Designing a helical minibinder against NrdR

An arginine, long enough to pack against hydrophobic side chains and charged enough to pair with acidic ones, projects from a helix at the binding site of NrdR, a transcriptional regulator from Veillonella magna. The starting binder, a 66-residue minibinder, covers this site with its second and third helices.

Target sequence: MRCPYCKHEDSRVTDSRATDDGKSIRRRRQCMSCGRRFTTYEYIDRPPLAVIKRSGGTEMFDANKLLRGISRSCNKRGIDSEVLEGIVKSVEESLRSEGKMEVPTERIGELVLDQLRDIDQVAYVRFASVYRKFDNIDSFMDELEQLKKLSNNRRGRRQQGDSDD

Starting binder: MIEELKYLLKQIKEEGDYFESIDQLRVLLKEFLRENPDGESPDRKEIEKRFLEVLDKASDWFFESI

Predicted complex (target, then binder):
């Protein structure tokens, strides 16, 4: 393992222990050349997951790319970054549990939409607007009004008599 | 107004800022539909064409970004 200080290739492990989540091994290392200490983490490798884009090409699933896309789509909603990170983690776990090595990008969108339904209704409506196919303005606006009705049943937000039906 | 709506739809189509503009777009669309209840009017058909073009581009951009 290359030393981050002097770039010597040889180090020795002085301590190993599982991390608190049990998913990696923390190793304390000492450089054989400069004697400085550094820490490495060892993880189980996961097979890559390919995404089939609408353009017809493929790319590897990238959790950071998905996080950036979701964050931009949730602009000005004030959703905690930990919640967005949780969506990405849940989506990746769901995709990998399906056992396929390739998934269409539409499947990723579907999983994100399912998560957003219970997190933020405005973000959910935004995602639905680009995910679903609409043939006209009326069906678009009808769908948005239906989603607003569902969000209002317990929040009282539309109880002042606003009929957005 | 119809001109404000046309401007916003042009902006979204050219700049690709659908998610930053969708809240304003919804407000303008709701008001436009209220003022133009006849779905066969030339103004309704023109706005609908522009809107569907914007929506198709936004959908393509979104799925490329995730």

The arginine is the target's Arg126. All structures and binding outcomes here come from computation, not from experiment. Each round mutates the binder and compares it with the parent, the best design so far.

1. I22D, R44K, L52S and F63W together are expected to reduce affinity sharply. In the parent, these positions contact the target's Arg126, Asp138, the Asp135–Asn136 loop and the surface around Tyr131, respectively. The variant cannot be placed reliably on the target, and no single mutation can be blamed.

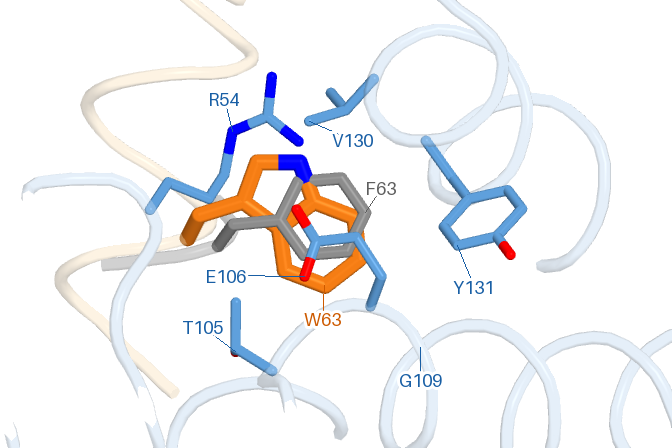
F63W near target Arg54, Thr105, Glu106 and Tyr131, with the old side chain gray, the new one orange and target residues blue. In every panel, a dashed line is a polar contact in that particular model; some don't hold up in repeat predictions, and the text doesn't count them.

2. L29M, I47Y, S59V and S65Q are also expected to reduce affinity greatly. Binder Ser59 hydrogen-bonds to target Arg54 and the backbone of Val130, whereas valine only packs against Val130. That loss may matter, though it is not isolated. Binder Met29 adds a contact with target Ile137, while positions 47 and 65 stay peripheral.

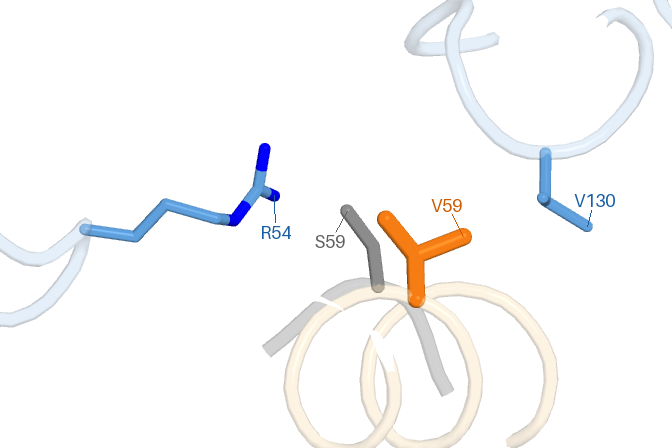
S59V beside target Arg54 and Val130.

3. I22L is expected to enhance affinity, and it is carried forward. Isoleucine rests on target Arg126 alone, while leucine also reaches Val125. Branching farther from the backbone probably fits this surface better, and leucine generally suits helices. Elsewhere, binder Glu20 gains a hydrogen bond to target Asn75.

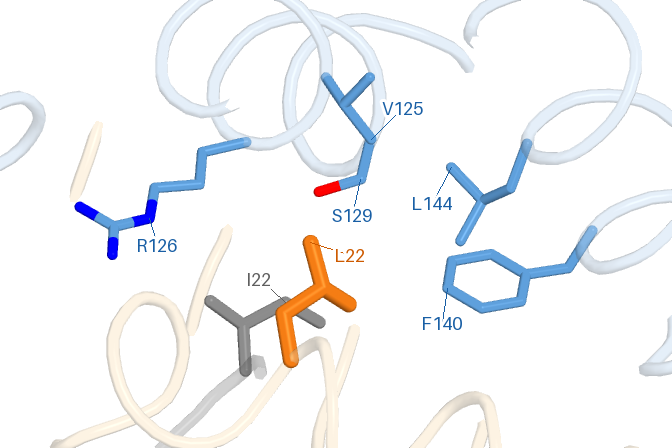
I22L with target Val125, Arg126 and Phe140.

4. L33M leaves expected affinity essentially unchanged, so leucine stays. Methionine keeps the packing against target Ile137 and Met141 and adds Asp138. Either hydrophobic side chain seems adequate here.

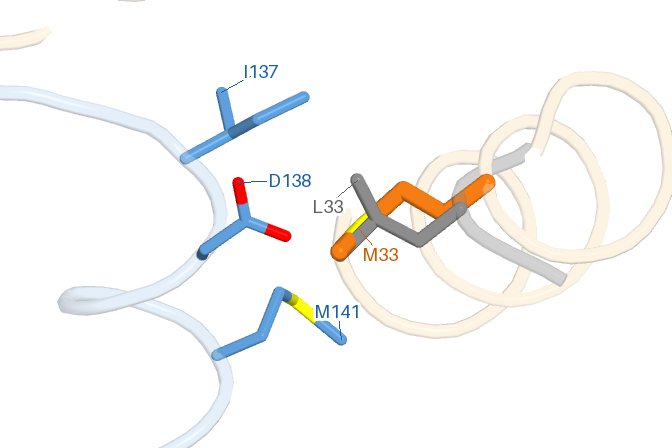
L33M facing target Ile137, Asp138 and Met141.

5. With L52A, affinity is expected to fall. Binder Leu52 lies against target Asp135, but alanine makes no lasting contact, and binder Leu22 loses target Val125. A methyl group is probably too short to reach the loop.

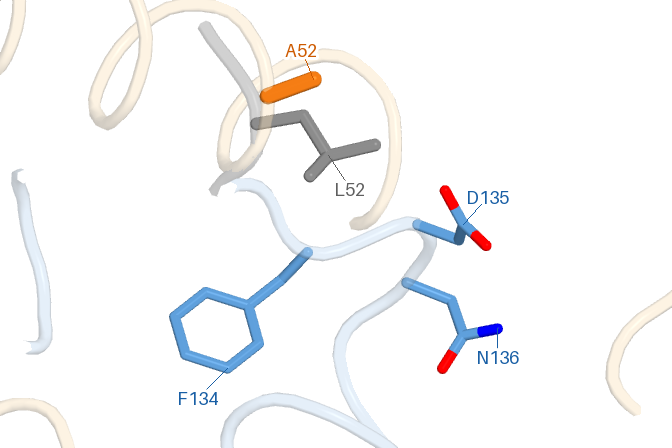
L52A next to target Phe134, Asp135 and Asn136.

6. F19Y, L22R, I47M and E64L bring a large expected reduction in affinity, and no dependable pose emerges. In the parent, binder Phe19 packs against target Ser73, Arg126 and Val130, with binder Leu22 alongside. An added hydroxyl, or a positive charge beside the target's Arg126, could disturb this cluster, but neither is tested alone.

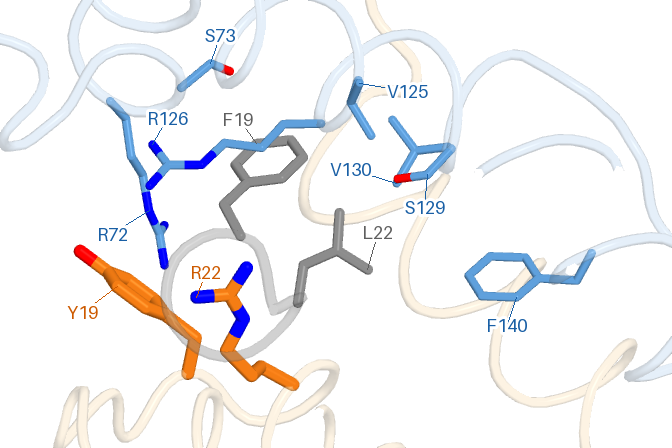
F19Y and L22R, laid onto the parent's pose, near target Ser73, Val125, Arg126 and Val130.

7. L22D alone is expected to reduce affinity steeply. Aspartate forms a salt bridge with target Arg126 but gives up Val125, and binder Leu29 loses target Phe140 and Met141. The charge pair apparently cannot repay the lost packing and the cost of stripping water from a carboxylate.

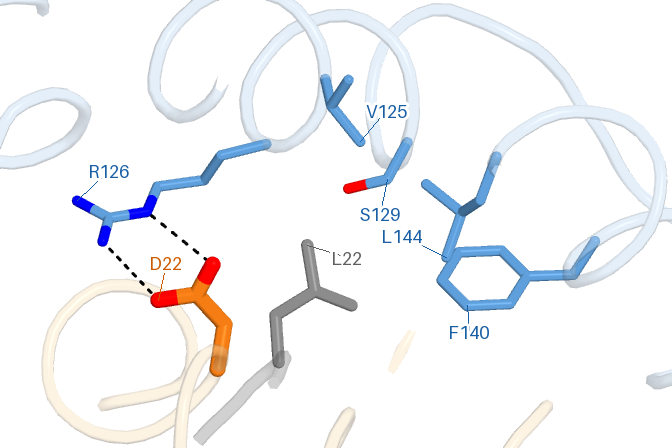
L22D with target Val125, Arg126 and Phe140.

8. For E20S, F51Y, L52F and L55F, the expectation is much lower affinity. Binder Ser20 loses the hydrogen bond to target Asn75. On helix 3, Phe55 trades the target's Phe134 and Phe140 for Val130, Phe52 shifts from target Asp135 to Asn136, and Tyr51 keeps its partners. The added bulk may unseat the helix, since binder Glu48 also loses its hydrogen bond to the target's Ile137 backbone.

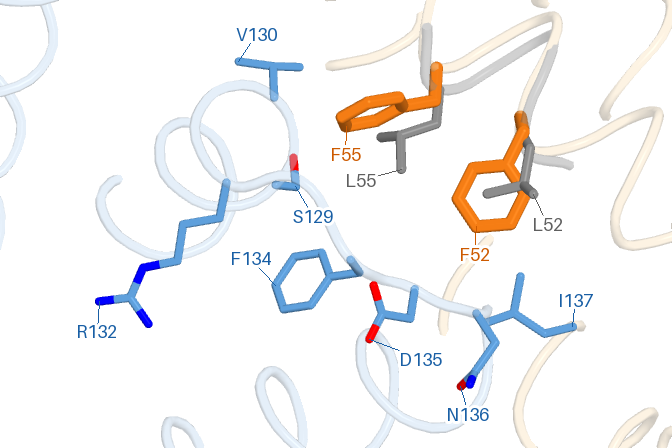
L55F and L52F near target Val130, Phe134, Asp135 and Asn136.

9. E48K, F51Y, D60N and W61L are expected to reduce affinity by a wide margin. Binder Lys48 lacks the hydrogen bond to the target's Ile137 backbone, Asn60 has only a hydrogen bond in place of the salt bridge with target Arg54, and Leu61 no longer rests on target Arg72. Binder Tyr51 again holds its contacts. The cost cannot be divided among the four.

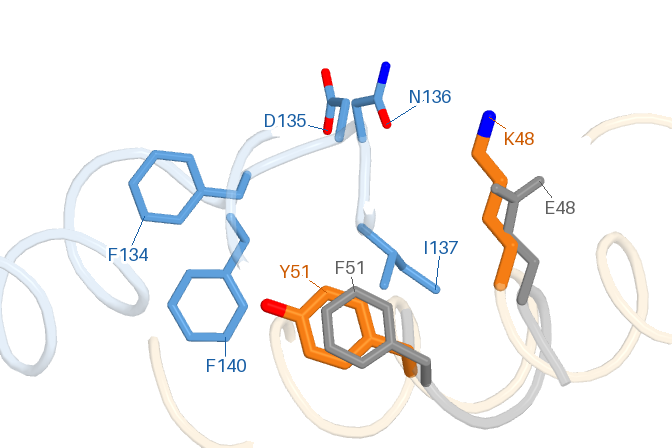
F51Y and E48K near target Asn136, Ile137 and Phe140.

10. E64K makes little difference to expected affinity and is not kept. It removes a like-charge pairing with target Glu59 and retains the backbone hydrogen bond to target Lys65. However, binder Asp60 loses its salt bridge and binder Phe63 its hydrogen bond to target Thr105, so the effects may cancel.

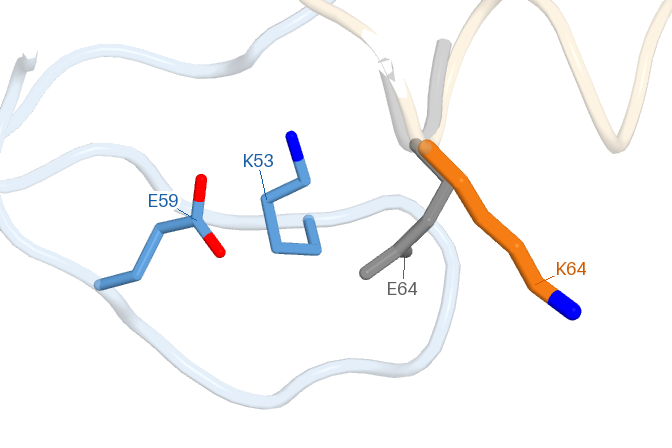
E64K near target Lys53 and Glu59.

11. Combining S59F, F63L, E64K and S65Q is expected to reduce affinity. Binder Phe59 packs against target Arg54, Val130 and Tyr131 but lacks the serine's hydrogen bonds. Binder Leu63 loses target Tyr131, and binder Lys64 only grazes target Lys65. A new hydrogen bond from binder Gln65 to target Arg72 seems insufficient compensation.

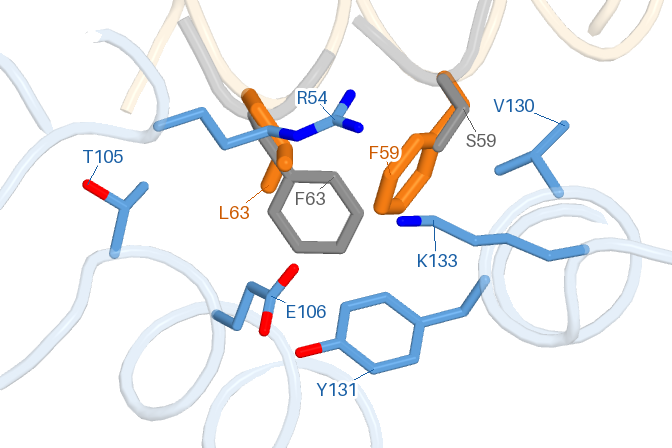
F63L and S59F among target Arg54, Thr105, Val130 and Tyr131.

12. F19L, L33Y, L52F and F62M should, by prediction, reduce affinity substantially. Binder Leu19 and Met62 keep the packing partners of the rings they replace, and Phe52 touches more of the target's loop, so these contacts explain little. The loss may lie at target Met141, from which both binder Tyr33 and Leu29 withdraw.

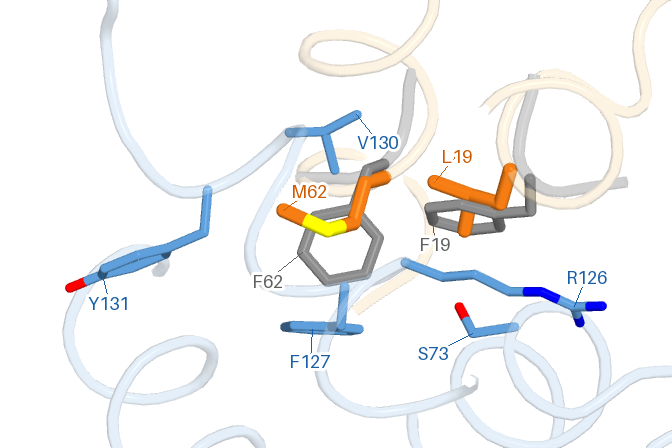
F19L and F62M with target Ser73, Arg126, Phe127 and Val130.

13. Y18H by itself is expected to reduce affinity drastically. Tyrosine hydrogen-bonds to target Ser129 and packs against Ser129 and Val130, whereas the shorter histidine holds neither. Binder Leu22 also loses target Val125 and Arg126, suggesting that the tyrosine anchors this end of helix 2.

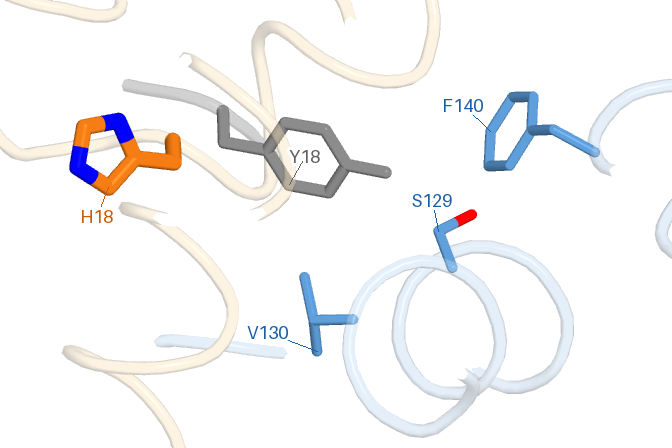
Y18H beside target Ser129, Val130 and Phe140.

14. Y7R, K30R, S59R and S65N are expected to enhance affinity, and all four enter the parent. Binder Arg30 forms a salt bridge with target Glu145, where lysine merely brushed Met141. Binder Arg59 hydrogen-bonds to the backbone of target Val130, Tyr131 and Arg132, despite the like charge of target Arg54 nearby. Binder Glu20 gains a salt bridge with target Arg72, while Arg7 and Asn65 make little or no contact. Arg30 and Arg59 are plausible contributors, but neither is isolated.

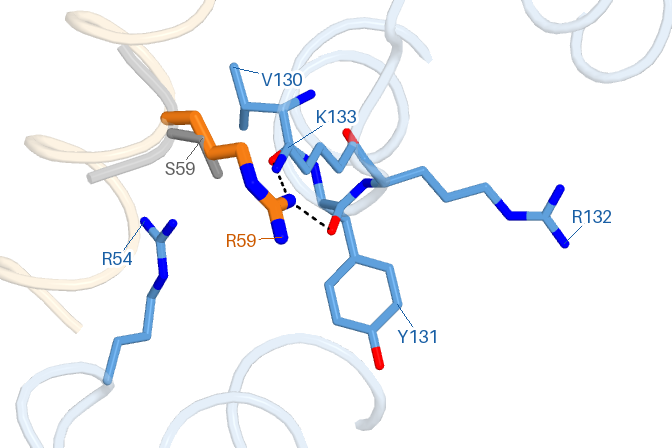
S59R with target Arg54, Val130, Tyr131, Arg132 and Lys133.

15. R26M is expected to enhance affinity further and is retained. Both side chains pack against target Met141 and Leu144, but arginine brings a positive charge close to target Lys148. Methionine probably helps by keeping the packing without the repulsion. Binder Leu22 now reaches target Phe140, and binder Arg30 adds a salt bridge with target Asp142.

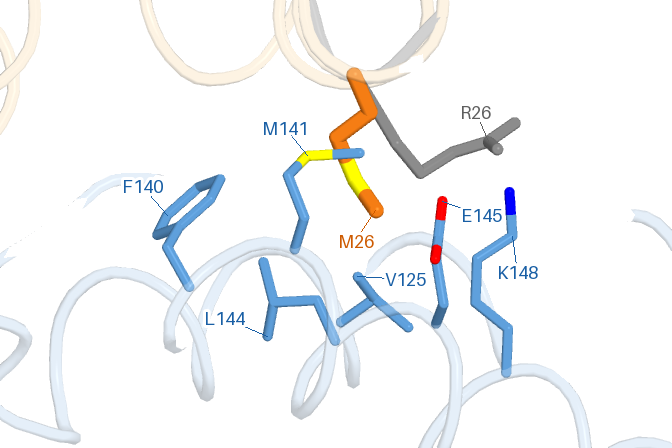
R26M near target Met141, Leu144 and Lys148.

16. After L33D, R34K, A58L and N65Q, expected affinity drops heavily. Binder Asp33 abandons target Ile137 and Met141, plausibly because a carboxylate suits neither that nonpolar patch nor the neighboring Asp138. Binder Lys34 and Leu58 make no stable contact. Binder Gln65 gains a hydrogen bond to target Arg72, but binder Tyr18 loses its bond to target Ser129.

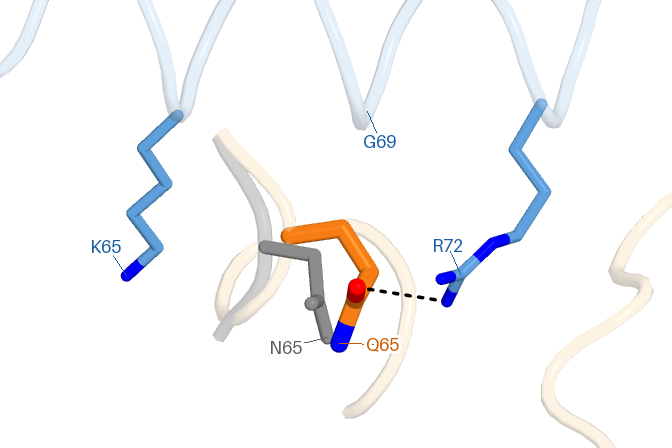
N65Q near target Lys65, Gly69 and Arg72.

17. R34M has no appreciable effect on expected affinity, and the parent stands. Neither side chain engages the target consistently, which fits a position outside the interface.

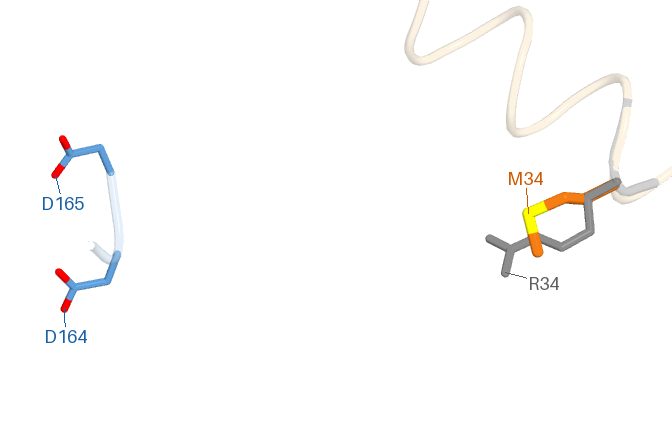
R34M with target Asp164 and Asp165.

The best design comes from round 15 and carries Y7R, I22L, R26M, K30R, S59R and S65N. It is expected to bind far more tightly than the starting design, through a confidently modelled interface.

Final binder: MIEELKRLLKQIKEEGDYFESLDQLMVLLREFLRENPDGESPDRKEIEKRFLEVLDKARDWFFENI

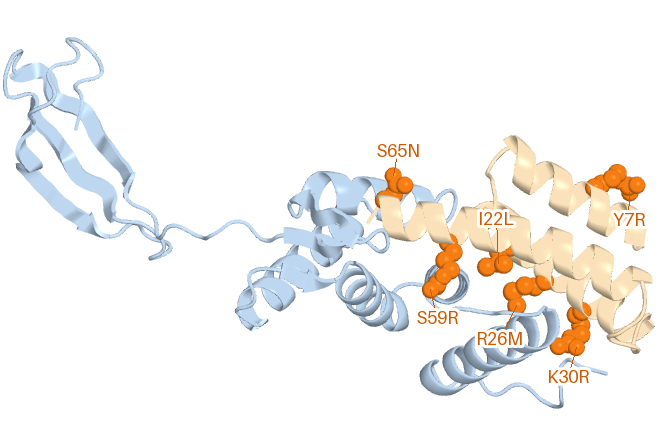
The final complex, with the target pale blue, the binder pale orange and side chains that differ from the start as orange spheres.

The predictions favor a hydrophobic binder face edged with polar contacts. Single mutations give the firmest guidance: tyrosine at binder position 18 for target Ser129 and Val130, leucine at 22 for Val125 and Arg126, methionine at 26 for Met141 and Leu144, leucine or methionine at 33 for Ile137 and Met141, and leucine rather than alanine at 52 for Asp135.

Less directly, they favor keeping binder Phe19, Trp61, Phe62 and Phe63 on the target's helices, and binder Leu29, Phe51 and Leu55 around target Phe140. They also support Arg30 facing the target's acidic residues, a hydrogen-bond donor at 59 for its backbone, and acidic side chains at binder positions 20, 48 and 60. Binder positions 34 and 64 tolerate the substitutions tried alone. The predictions disfavor shortening side chains 18 and 52, placing a positive charge near target Lys148, and exchanging hydrophobic packing for a charge, even one that pairs with the target's Arg126.